# Shaping a Nanobody Against a Caulobacter Phasin

The target was a phasin family protein from an unclassified Caulobacter, possibly a single domain of it: MPRPGDANERATAFPGGFPDFGASFGAPYWEGVRRMQSEYVAFMARRLDDDRQTLEQLAACKDVSDVMDVQQRWAARCGDAYLREAPKLAAMAMDSFNAGRPQAR

The starting binder was a nanobody of 125 residues: EVQLVESGGGLVQPGGSLRLSCAASGFTFGISLVAWFRQAPGKEREGVSGILTKLGITYYADSVKGRFTISSDNAKNTVYLQMNSLRPEDTAVYYCARADDFYNDWENEEIYDYWGKGTLVTVSS

Computed backbone of the complex, before any changes:
Amino acid sequence: MPRPGDANERATAFPGGFPDFGASFGAPYWEGVRRMQSEYVAFMARRLDDDRQTLEQLAACKDVSDVMDVQQRWAARCGDAYLREAPKLAAMAMDSFNAGRPQAR
Amino acid sequence: EVQLVESGGGLVQPGGSLRLSCAASGFTFGISLVAWFRQAPGKEREGVSGILTKLGITYYADSVKGRFTISSDNAKNTVYLQMNSLRPEDTAVYYCARADDFYNDWENEEIYDYWGKGTLVTVSS
Repeated sequence: MPRPGDANERATAFPGGFPDFGASFGAPYWEGVRRMQSEYVAFMARRLDDDRQTLEQLAACKDVSDVMDVQQRWAARCGDAYLREAPKLAAMAMDSFNAGRPQAR
Repeated sequence: EVQLVESGGGLVQPGGSLRLSCAASGFTFGISLVAWFRQAPGKEREGVSGILTKLGITYYADSVKGRFTISSDNAKNTVYLQMNSLRPEDTAVYYCARADDFYNDWENEEIYDYWGKGTLVTVSS
């Protein structure tokens, strides 16, 4: 009867072990993933801070034209932020994938 | 022609007061972030105070809280900085700056699209 670790090793054909998550994905890959997660959290924090400041500004508005002005500025900032962040994260993902691949010798 | 014109600088004794003015020419503030920055000789420029004009939301650097008061008069298209209890370390060239939009970090100089030429404030015993 195989030991639990032996059974898993024999029963599964996988490219490598933990933490060397296969020969294709080494420690530089996982560090890249962690950087992406950090960037995502930072991006969401910036979005929440913008929302908080926008609500403060809305509470200070005296008429409808001020409200519309503040909301339009928020919408523009929000749209621009998401448009810039998506390709940034995509580039970081590509860099992480490439950095984690085994290097040819 | 778009410009910001500072005035009200001068020489004052410690503990004295001055009021700086920043008037916009060639445009109106509307809802804008207008801020005062200062640069002492040999030091980097730092934020002093800012205001969202029309809405009246104000910001202050910790070093000036309780001593400086920023206000705006939208009818005159002018922002004021009342500086009380002045100290020698407040000696600097004071600059007015304006940003069209703002949601974070009023002290970040990169968001400002117009800058005045500056007015000198000297606090000397």

The site was largely helical and rich in charged and polar residues. The binder's CDR1 loop placed Ile31 against the target's Asp66 and Asp69. In CDR2, Leu52, Leu55 and Ile57 gathered around the target's Gln57 and Ala60, while Lys54 formed a salt bridge with Asp66. CDR3 reached the target's Arg47, Asp50, Gln53, Gln57, Arg73 and Arg77. Numbering is sequential along each chain and follows no antibody scheme.

All structures and changes in binding were computed, not measured. Each round made one swap in the best design so far, called the reference.

## CDR3 against the polar helices

In round 1, swapping the binder's tyrosine 103 to asparagine was predicted to preserve affinity relative to the reference. Tyrosine had hydrogen bonded to the target's Arg47 and rested against Asp50 and Arg77. Asparagine kept that packing and traded the Arg47 bond for hydrogen bonds to Asp50, Gln53, Thr54 and Gln57. The polar arrangements appeared to be of similar value, and Tyr103 stayed.

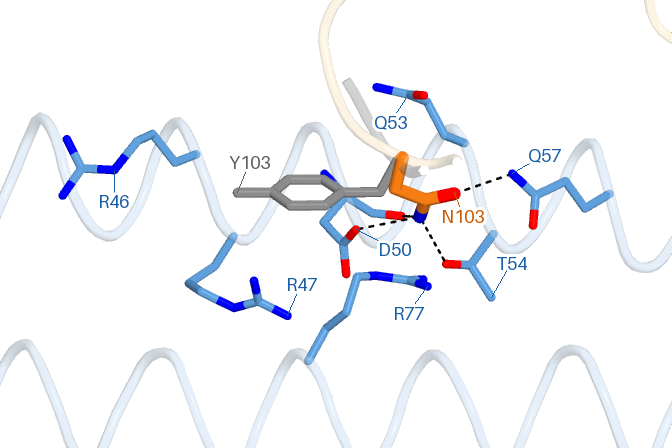
Tyrosine 103 (old side chain, gray) to asparagine (new, orange), with target residues including Arg47, Asp50 and Arg77 in blue. Only one of the repeated predictions is pictured each time, with dashes for its possible hydrogen bonds; the text follows the consensus of the predictions, so the two can differ.

Round 2 changed phenylalanine 102 to leucine, and the prediction was, in a word, better. Both residues made a backbone hydrogen bond to the target's Gln57, but leucine also packed against Gln57 and Arg73, suggesting that its smaller, branched side chain fitted more closely. The binder's Tyr103 gained contact with target Asp49, while Asp101 lost its salt bridge to target Arg77. This design became the reference.

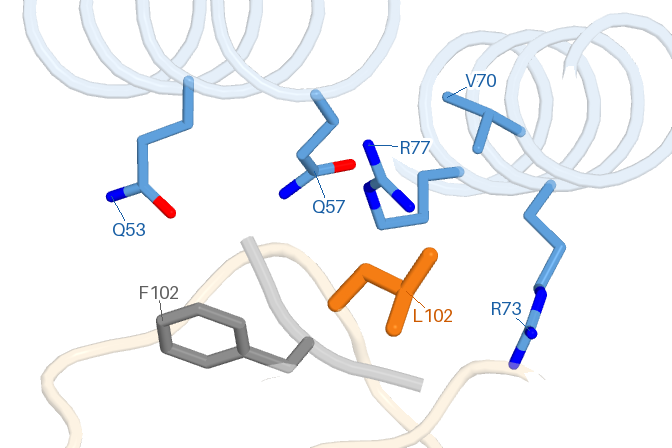
Phenylalanine 102 to leucine, beside target Gln57, Val70 and Arg73.

Round 3 took asparagine 104 to tyrosine: predicted binding rose against the reference. The position's own contact, a backbone hydrogen bond to target Gln53, was unchanged and did not explain the gain. Elsewhere, the binder's Leu55 settled against target Asp66 and its Leu102 against target Val70, so the ring may have helped indirectly by positioning the loops. The new reference carried both Leu102 and Tyr104.

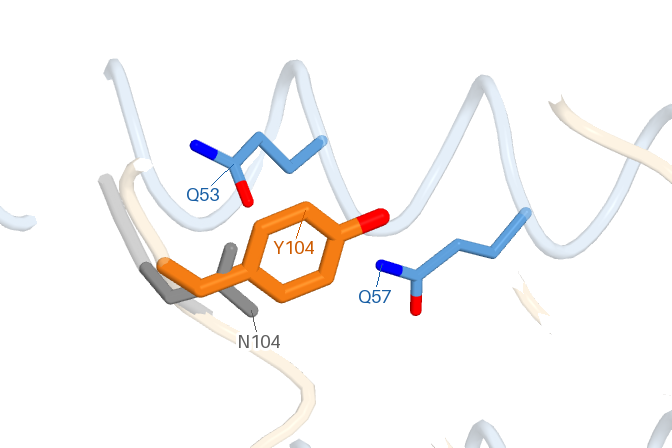
Asparagine 104 to tyrosine, with target Gln53 and Gln57.

In round 4, tyrosine 103 to phenylalanine was expected to leave affinity about the same. In this reference, Tyr103 hydrogen bonded to the target's Asp49 and the backbone of Arg46, and lay against Asp49, Asp50, Gln53 and Arg77. Phenylalanine, which lacks the hydroxyl, lost the bonds but kept the packing and extended it to Arg46. The hydroxyl therefore seemed dispensable, although with nothing gained the reference stood.

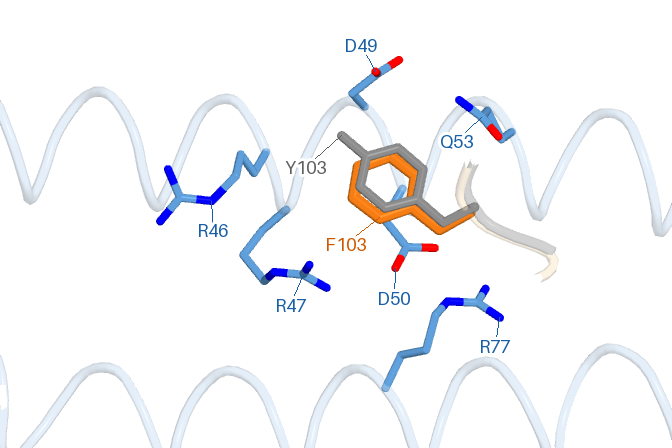
Tyrosine 103 to phenylalanine, among target Arg46, Asp49, Asp50 and Arg77.

Round 5 changed tyrosine 103 to glycine, and the computed verdict was much worse. With no side chain, the position only grazed the target's Asp50, Gln53 and Arg77, and the leucine contacts gained in round 3 disappeared. Glycine removes packing surface and frees the backbone, either of which could have unsettled the loop.

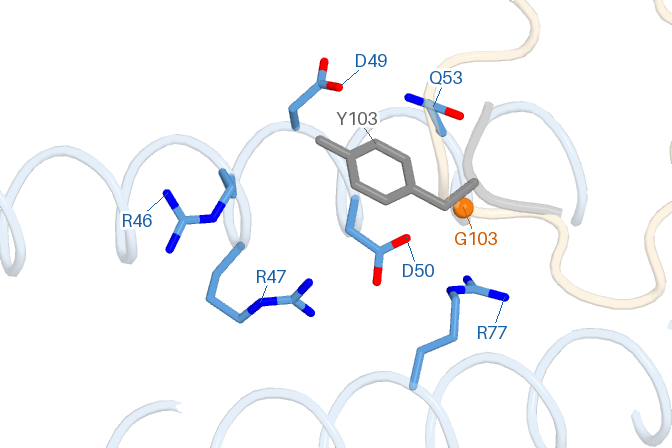
Tyrosine 103 to glycine, near target Asp50, Gln53 and Arg77.

## The loops around target Gln57 and Arg73

Round 6 took isoleucine 31 to tryptophan in CDR1: predicted binding fell far below the reference. Isoleucine had packed against the target's Asp66 and Asp69, with a backbone hydrogen bond to Arg73. Tryptophan lay against Asp69, Val70 and Arg73 without that bond. In CDR2, Lys54 lost its links to target Lys62 and Asp66, and Leu55 left target Ala60, as though the bulky ring had displaced the neighboring loop.

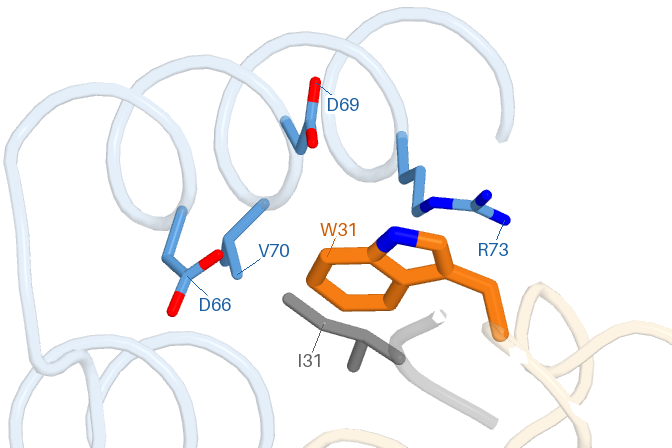
Isoleucine 31 to tryptophan, with target Asp66, Asp69, Val70 and Arg73.

In round 7, leucine 102 to aspartate was predicted to reduce affinity severely. Leucine had rested against the target's Val70 and Arg73, whereas the variant could not be placed reliably on the target. An acid might seem a natural partner for arginine, but stripping water from a carboxylate beside a valine is costly, which was one plausible cause.

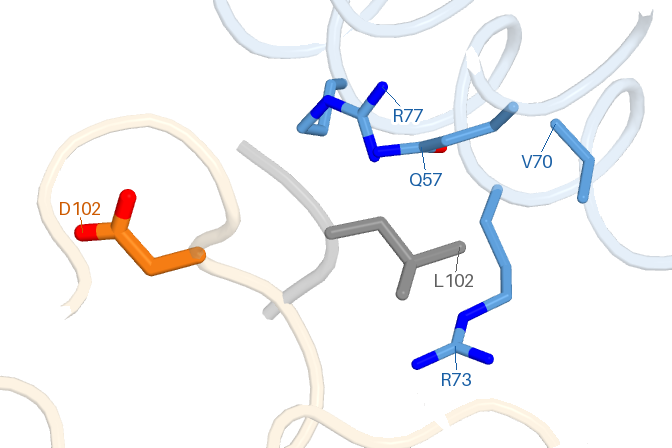
Leucine 102 to aspartate, overlaid on the reference pose beside target Val70 and Arg73.

Round 8 changed leucine 52 to lysine in CDR2, and the prediction was, in short, far worse. Leucine had packed against target Gln57. The lysine variant yielded no trustworthy bound arrangement, so the idea that a charge disrupted this nonpolar part of CDR2 remained an inference.

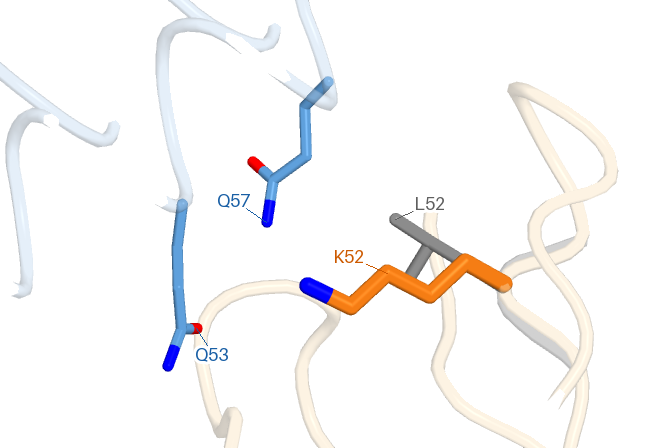
Leucine 52 to lysine, superimposed on the reference pose with target Gln53 and Gln57.

## The middle of CDR3

Round 9 took tyrosine 103 to glutamate: modelled binding dropped steeply. The ring's packing and hydrogen bonds gave way to glancing contact with target Gln53 and Arg77, and the leucine contacts from round 3 were again lost. Repulsion from the target's Asp49 and Asp50 may have added to the cost of removing the ring.

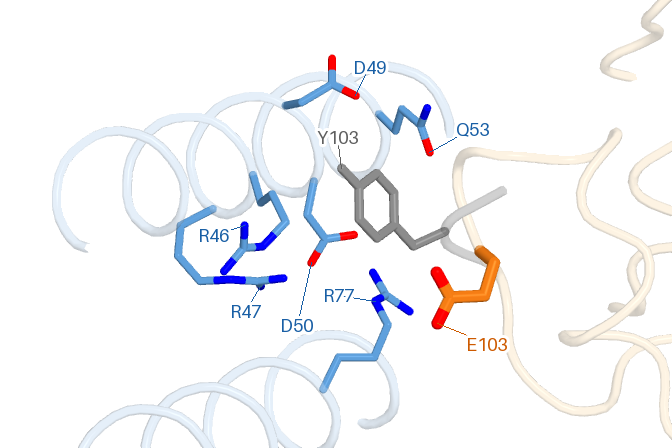
Tyrosine 103 to glutamate, among target Asp49, Asp50, Gln53 and Arg77.

In round 10, returning leucine 102 to phenylalanine was predicted to weaken affinity greatly. Phenylalanine lay against the target's Gln57 and Arg73 but lacked leucine's Val70 contact and backbone bond to Gln57. The binder's Tyr103 also let go of target Asp49. Asp101 regained its salt bridge to target Arg77, which evidently did not compensate. As in round 2, leucine seemed the better shape, now with Tyr104 present.

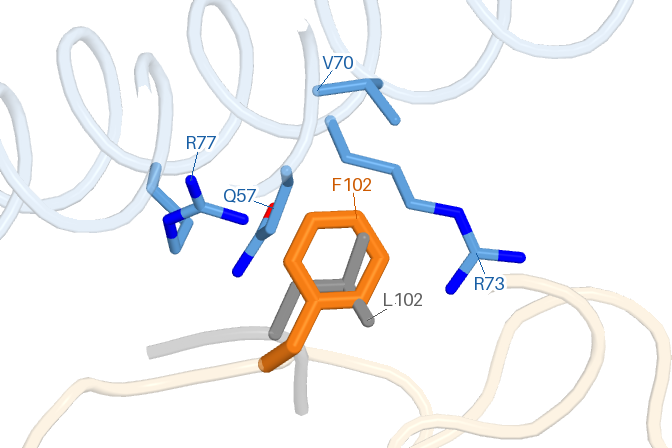
Leucine 102 to phenylalanine, with target Gln57, Val70, Arg73 and Arg77.

## CDR2 and the turn between target helices

Round 11 changed lysine 54 to isoleucine, and the computed result in a word was worse. Lysine had formed a salt bridge with target Asp66 and a backbone hydrogen bond to target Lys62. Isoleucine kept neither and merely brushed Asp66, suggesting that a long, positively charged side chain suited this acidic spot better than a nonpolar one.

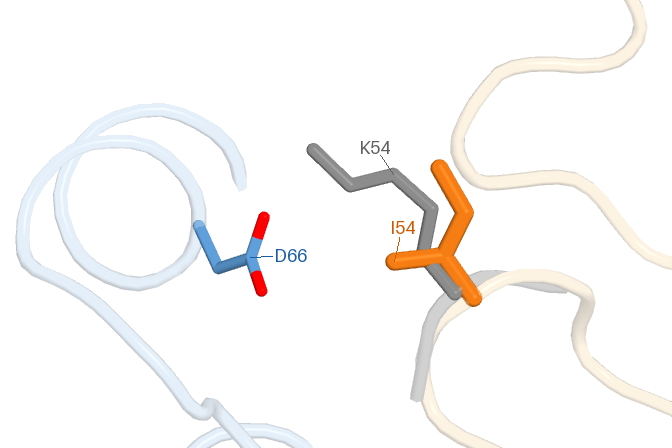
Lysine 54 to isoleucine, beside target Asp66.

Round 12 took leucine 55 to tryptophan: predicted binding was sharply down. Leucine had nestled among the target's Gln57, Ala60, Cys61 and Asp66, where a helix runs into a loop. No dependable placement emerged for the variant, perhaps because the double ring was too large for that space.

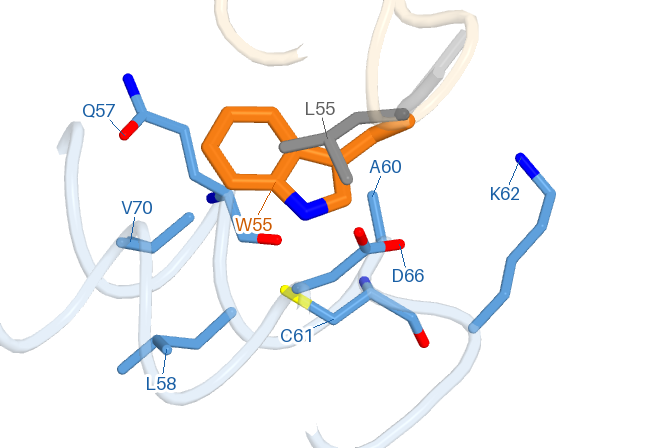
Leucine 55 to tryptophan, laid over the reference pose near target Gln57, Ala60, Cys61 and Asp66.

## CDR3 around target Gln53 and Arg77

In round 13, tyrosine 103 to serine was expected to cut affinity substantially. Serine made only faint contact with target Gln53. Although the binder's Tyr104 picked up target Asp49, the leucine contacts with target Asp66 and Val70 vanished. A hydroxyl so close to the backbone apparently could not stand in for tyrosine's reach and surface.

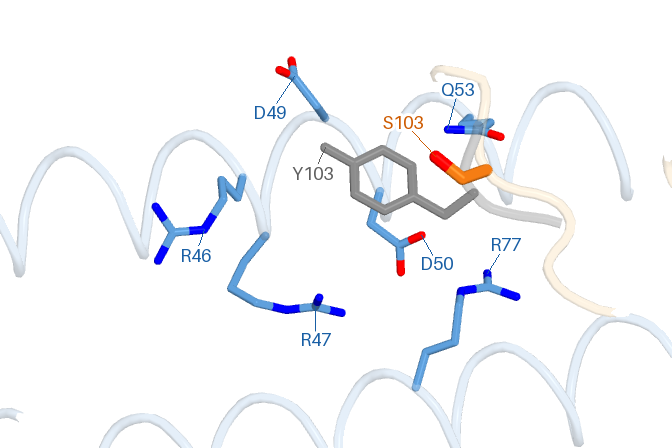
Tyrosine 103 to serine, with target Arg46, Asp49 and Gln53.

Round 14 changed tyrosine 103 to glutamine, and the modelled verdict was far worse. Glutamine held no lasting contact with the target, and the same leucine contacts were lost. A flexible amide seemed a poor substitute for a rigid ring. Asparagine had been tolerated in round 1, but it is shorter and was tested before positions 102 and 104 changed, so either length or context could account for the difference.

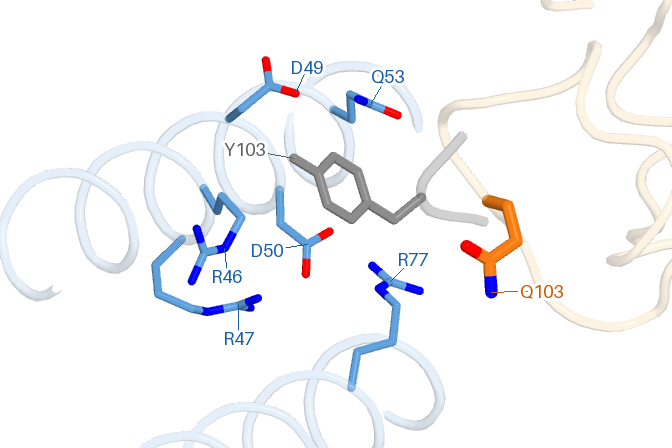
Tyrosine 103 to glutamine, near target Asp49, Asp50, Gln53 and Arg77.

Round 15 took aspartate 101 to asparagine: predicted binding was level with the reference. Both side chains only skimmed target Arg77. The salt bridge there had already gone in round 2, which probably explained why removing the charge cost so little. Asp101 was retained.

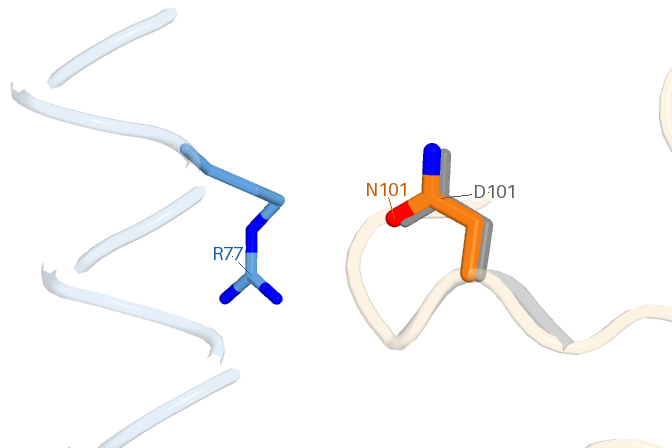
Aspartate 101 to asparagine, beside target Arg77.

In round 16, leucine 102 to glutamine was predicted to lower affinity greatly. Packing against the target's Val70 and Arg73 and the backbone bond to Gln57 were replaced by marginal contact with Gln53, Gln57 and Arg77. The binder's Tyr103 lost its hydrogen bonds, although Asp101 recovered its salt bridge. Even without a charge, a polar side chain seemed ill suited to this position.

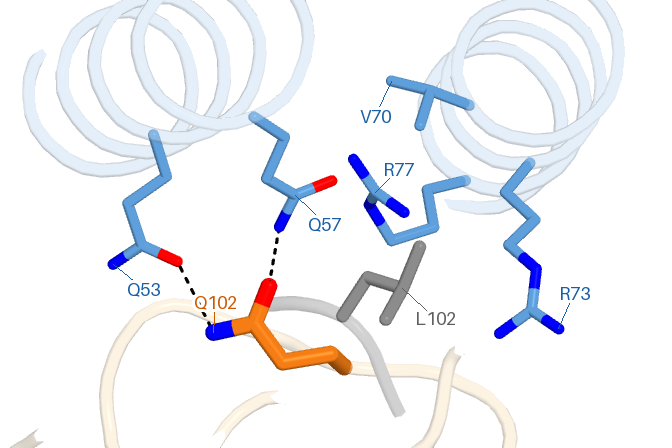
Leucine 102 to glutamine, among target Gln53, Gln57, Val70 and Arg73.

Round 17 changed tyrosine 103 to leucine, and the prediction was, put briefly, much worse. Leucine scarcely reached target Gln53 and Arg77, and the round 3 contacts with target Asp66 and Val70 disappeared. Set beside phenylalanine, this suggested that nonpolar character alone was insufficient and that this loop relied on a broad, flat ring.

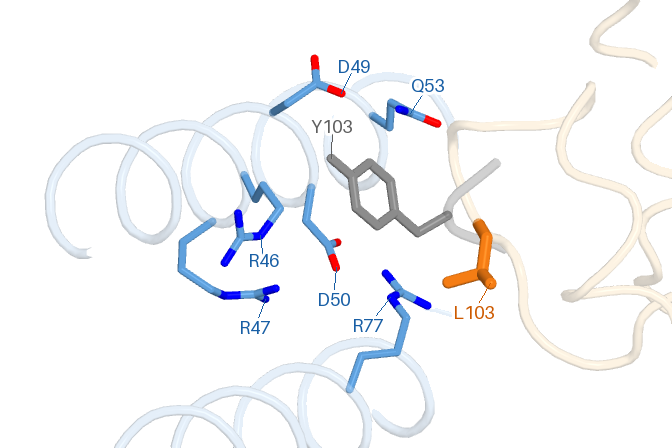
Tyrosine 103 to leucine, with target Asp49, Asp50, Gln53 and Arg77.

## The loops along target Gln53 to Asp66

Round 18 took tyrosine 104 to serine: computed binding fell a long way. Serine kept the backbone hydrogen bond to target Gln53 and added a side-chain bond to it. However, the binder's Leu55 and Leu102 lost the contacts that had arrived with Tyr104, and Tyr103 lost its bond to target Arg46. This supported an indirect, structural role for the ring at 104.

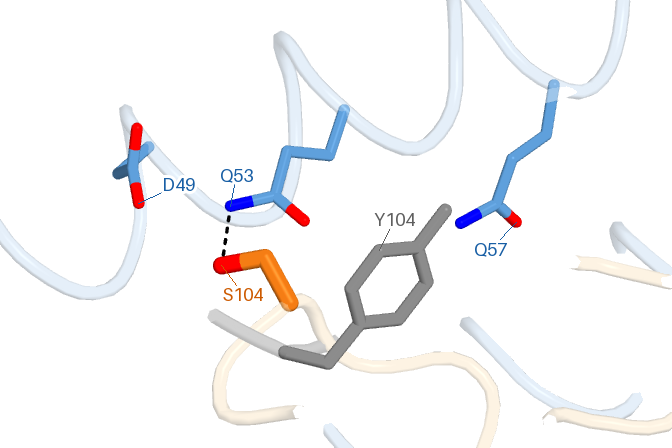
Tyrosine 104 to serine, near target Asp49, Gln53 and Gln57.

In round 19, leucine 55 to tyrosine was predicted to reduce affinity sharply. Where leucine had fitted against the target's Gln57, Ala60, Cys61 and Asp66, the variant gave no convincing complex from which to read contacts. Together with tryptophan, it pointed to a space too tight for large aromatic side chains.

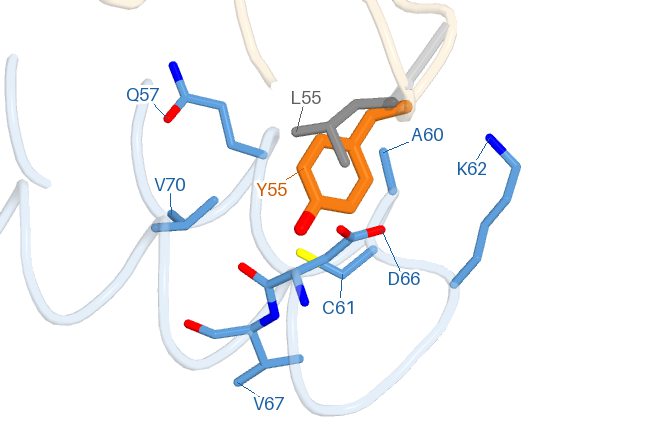
Leucine 55 to tyrosine, overlaid on the reference pose with target Gln57, Ala60, Cys61 and Asp66.

## The interface as a whole

The best design was the reference established in round 3, combining phenylalanine 102 to leucine with asparagine 104 to tyrosine. It was predicted to bind far better than the start, with moderate confidence in the modelled interface.

Its sequence was: EVQLVESGGGLVQPGGSLRLSCAASGFTFGISLVAWFRQAPGKEREGVSGILTKLGITYYADSVKGRFTISSDNAKNTVYLQMNSLRPEDTAVYYCARADDLYYDWENEEIYDYWGKGTLVTVSS

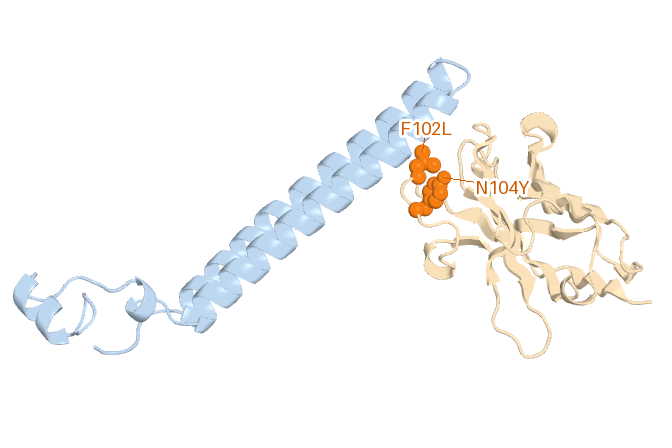
The final complex, with the target pale blue, the binder pale orange and the changed side chains, Leu102 and Tyr104, as orange spheres.

In CDR3, the predictions favored leucine at 102 against the target's Val70 and Arg73, tyrosine or phenylalanine at 103 across the target's Asp49, Asp50, Gln53 and Arg77, and tyrosine at 104, apparently to support the surrounding contacts. The charge at 101 was dispensable. In the other loops they favored compact nonpolar side chains, Ile31, Leu52 and Leu55, with a positive Lys54 facing target Asp66. The binder's Ile57 packed against target Gln57 and Ala60, and its Asp100 paired with target Arg73, but neither was varied.

The predictions argued against large aromatics at 31 and 55, lysine at 52, isoleucine at 54, phenylalanine or polar residues at 102, and serine at 104. With Leu102 and Tyr104 in place, they also disfavored every nonaromatic residue tried at 103. Despite the target's many charges, predicted binding seemed to benefit more from well-fitted nonpolar and aromatic side chains than from added hydrogen bonds or salt bridges.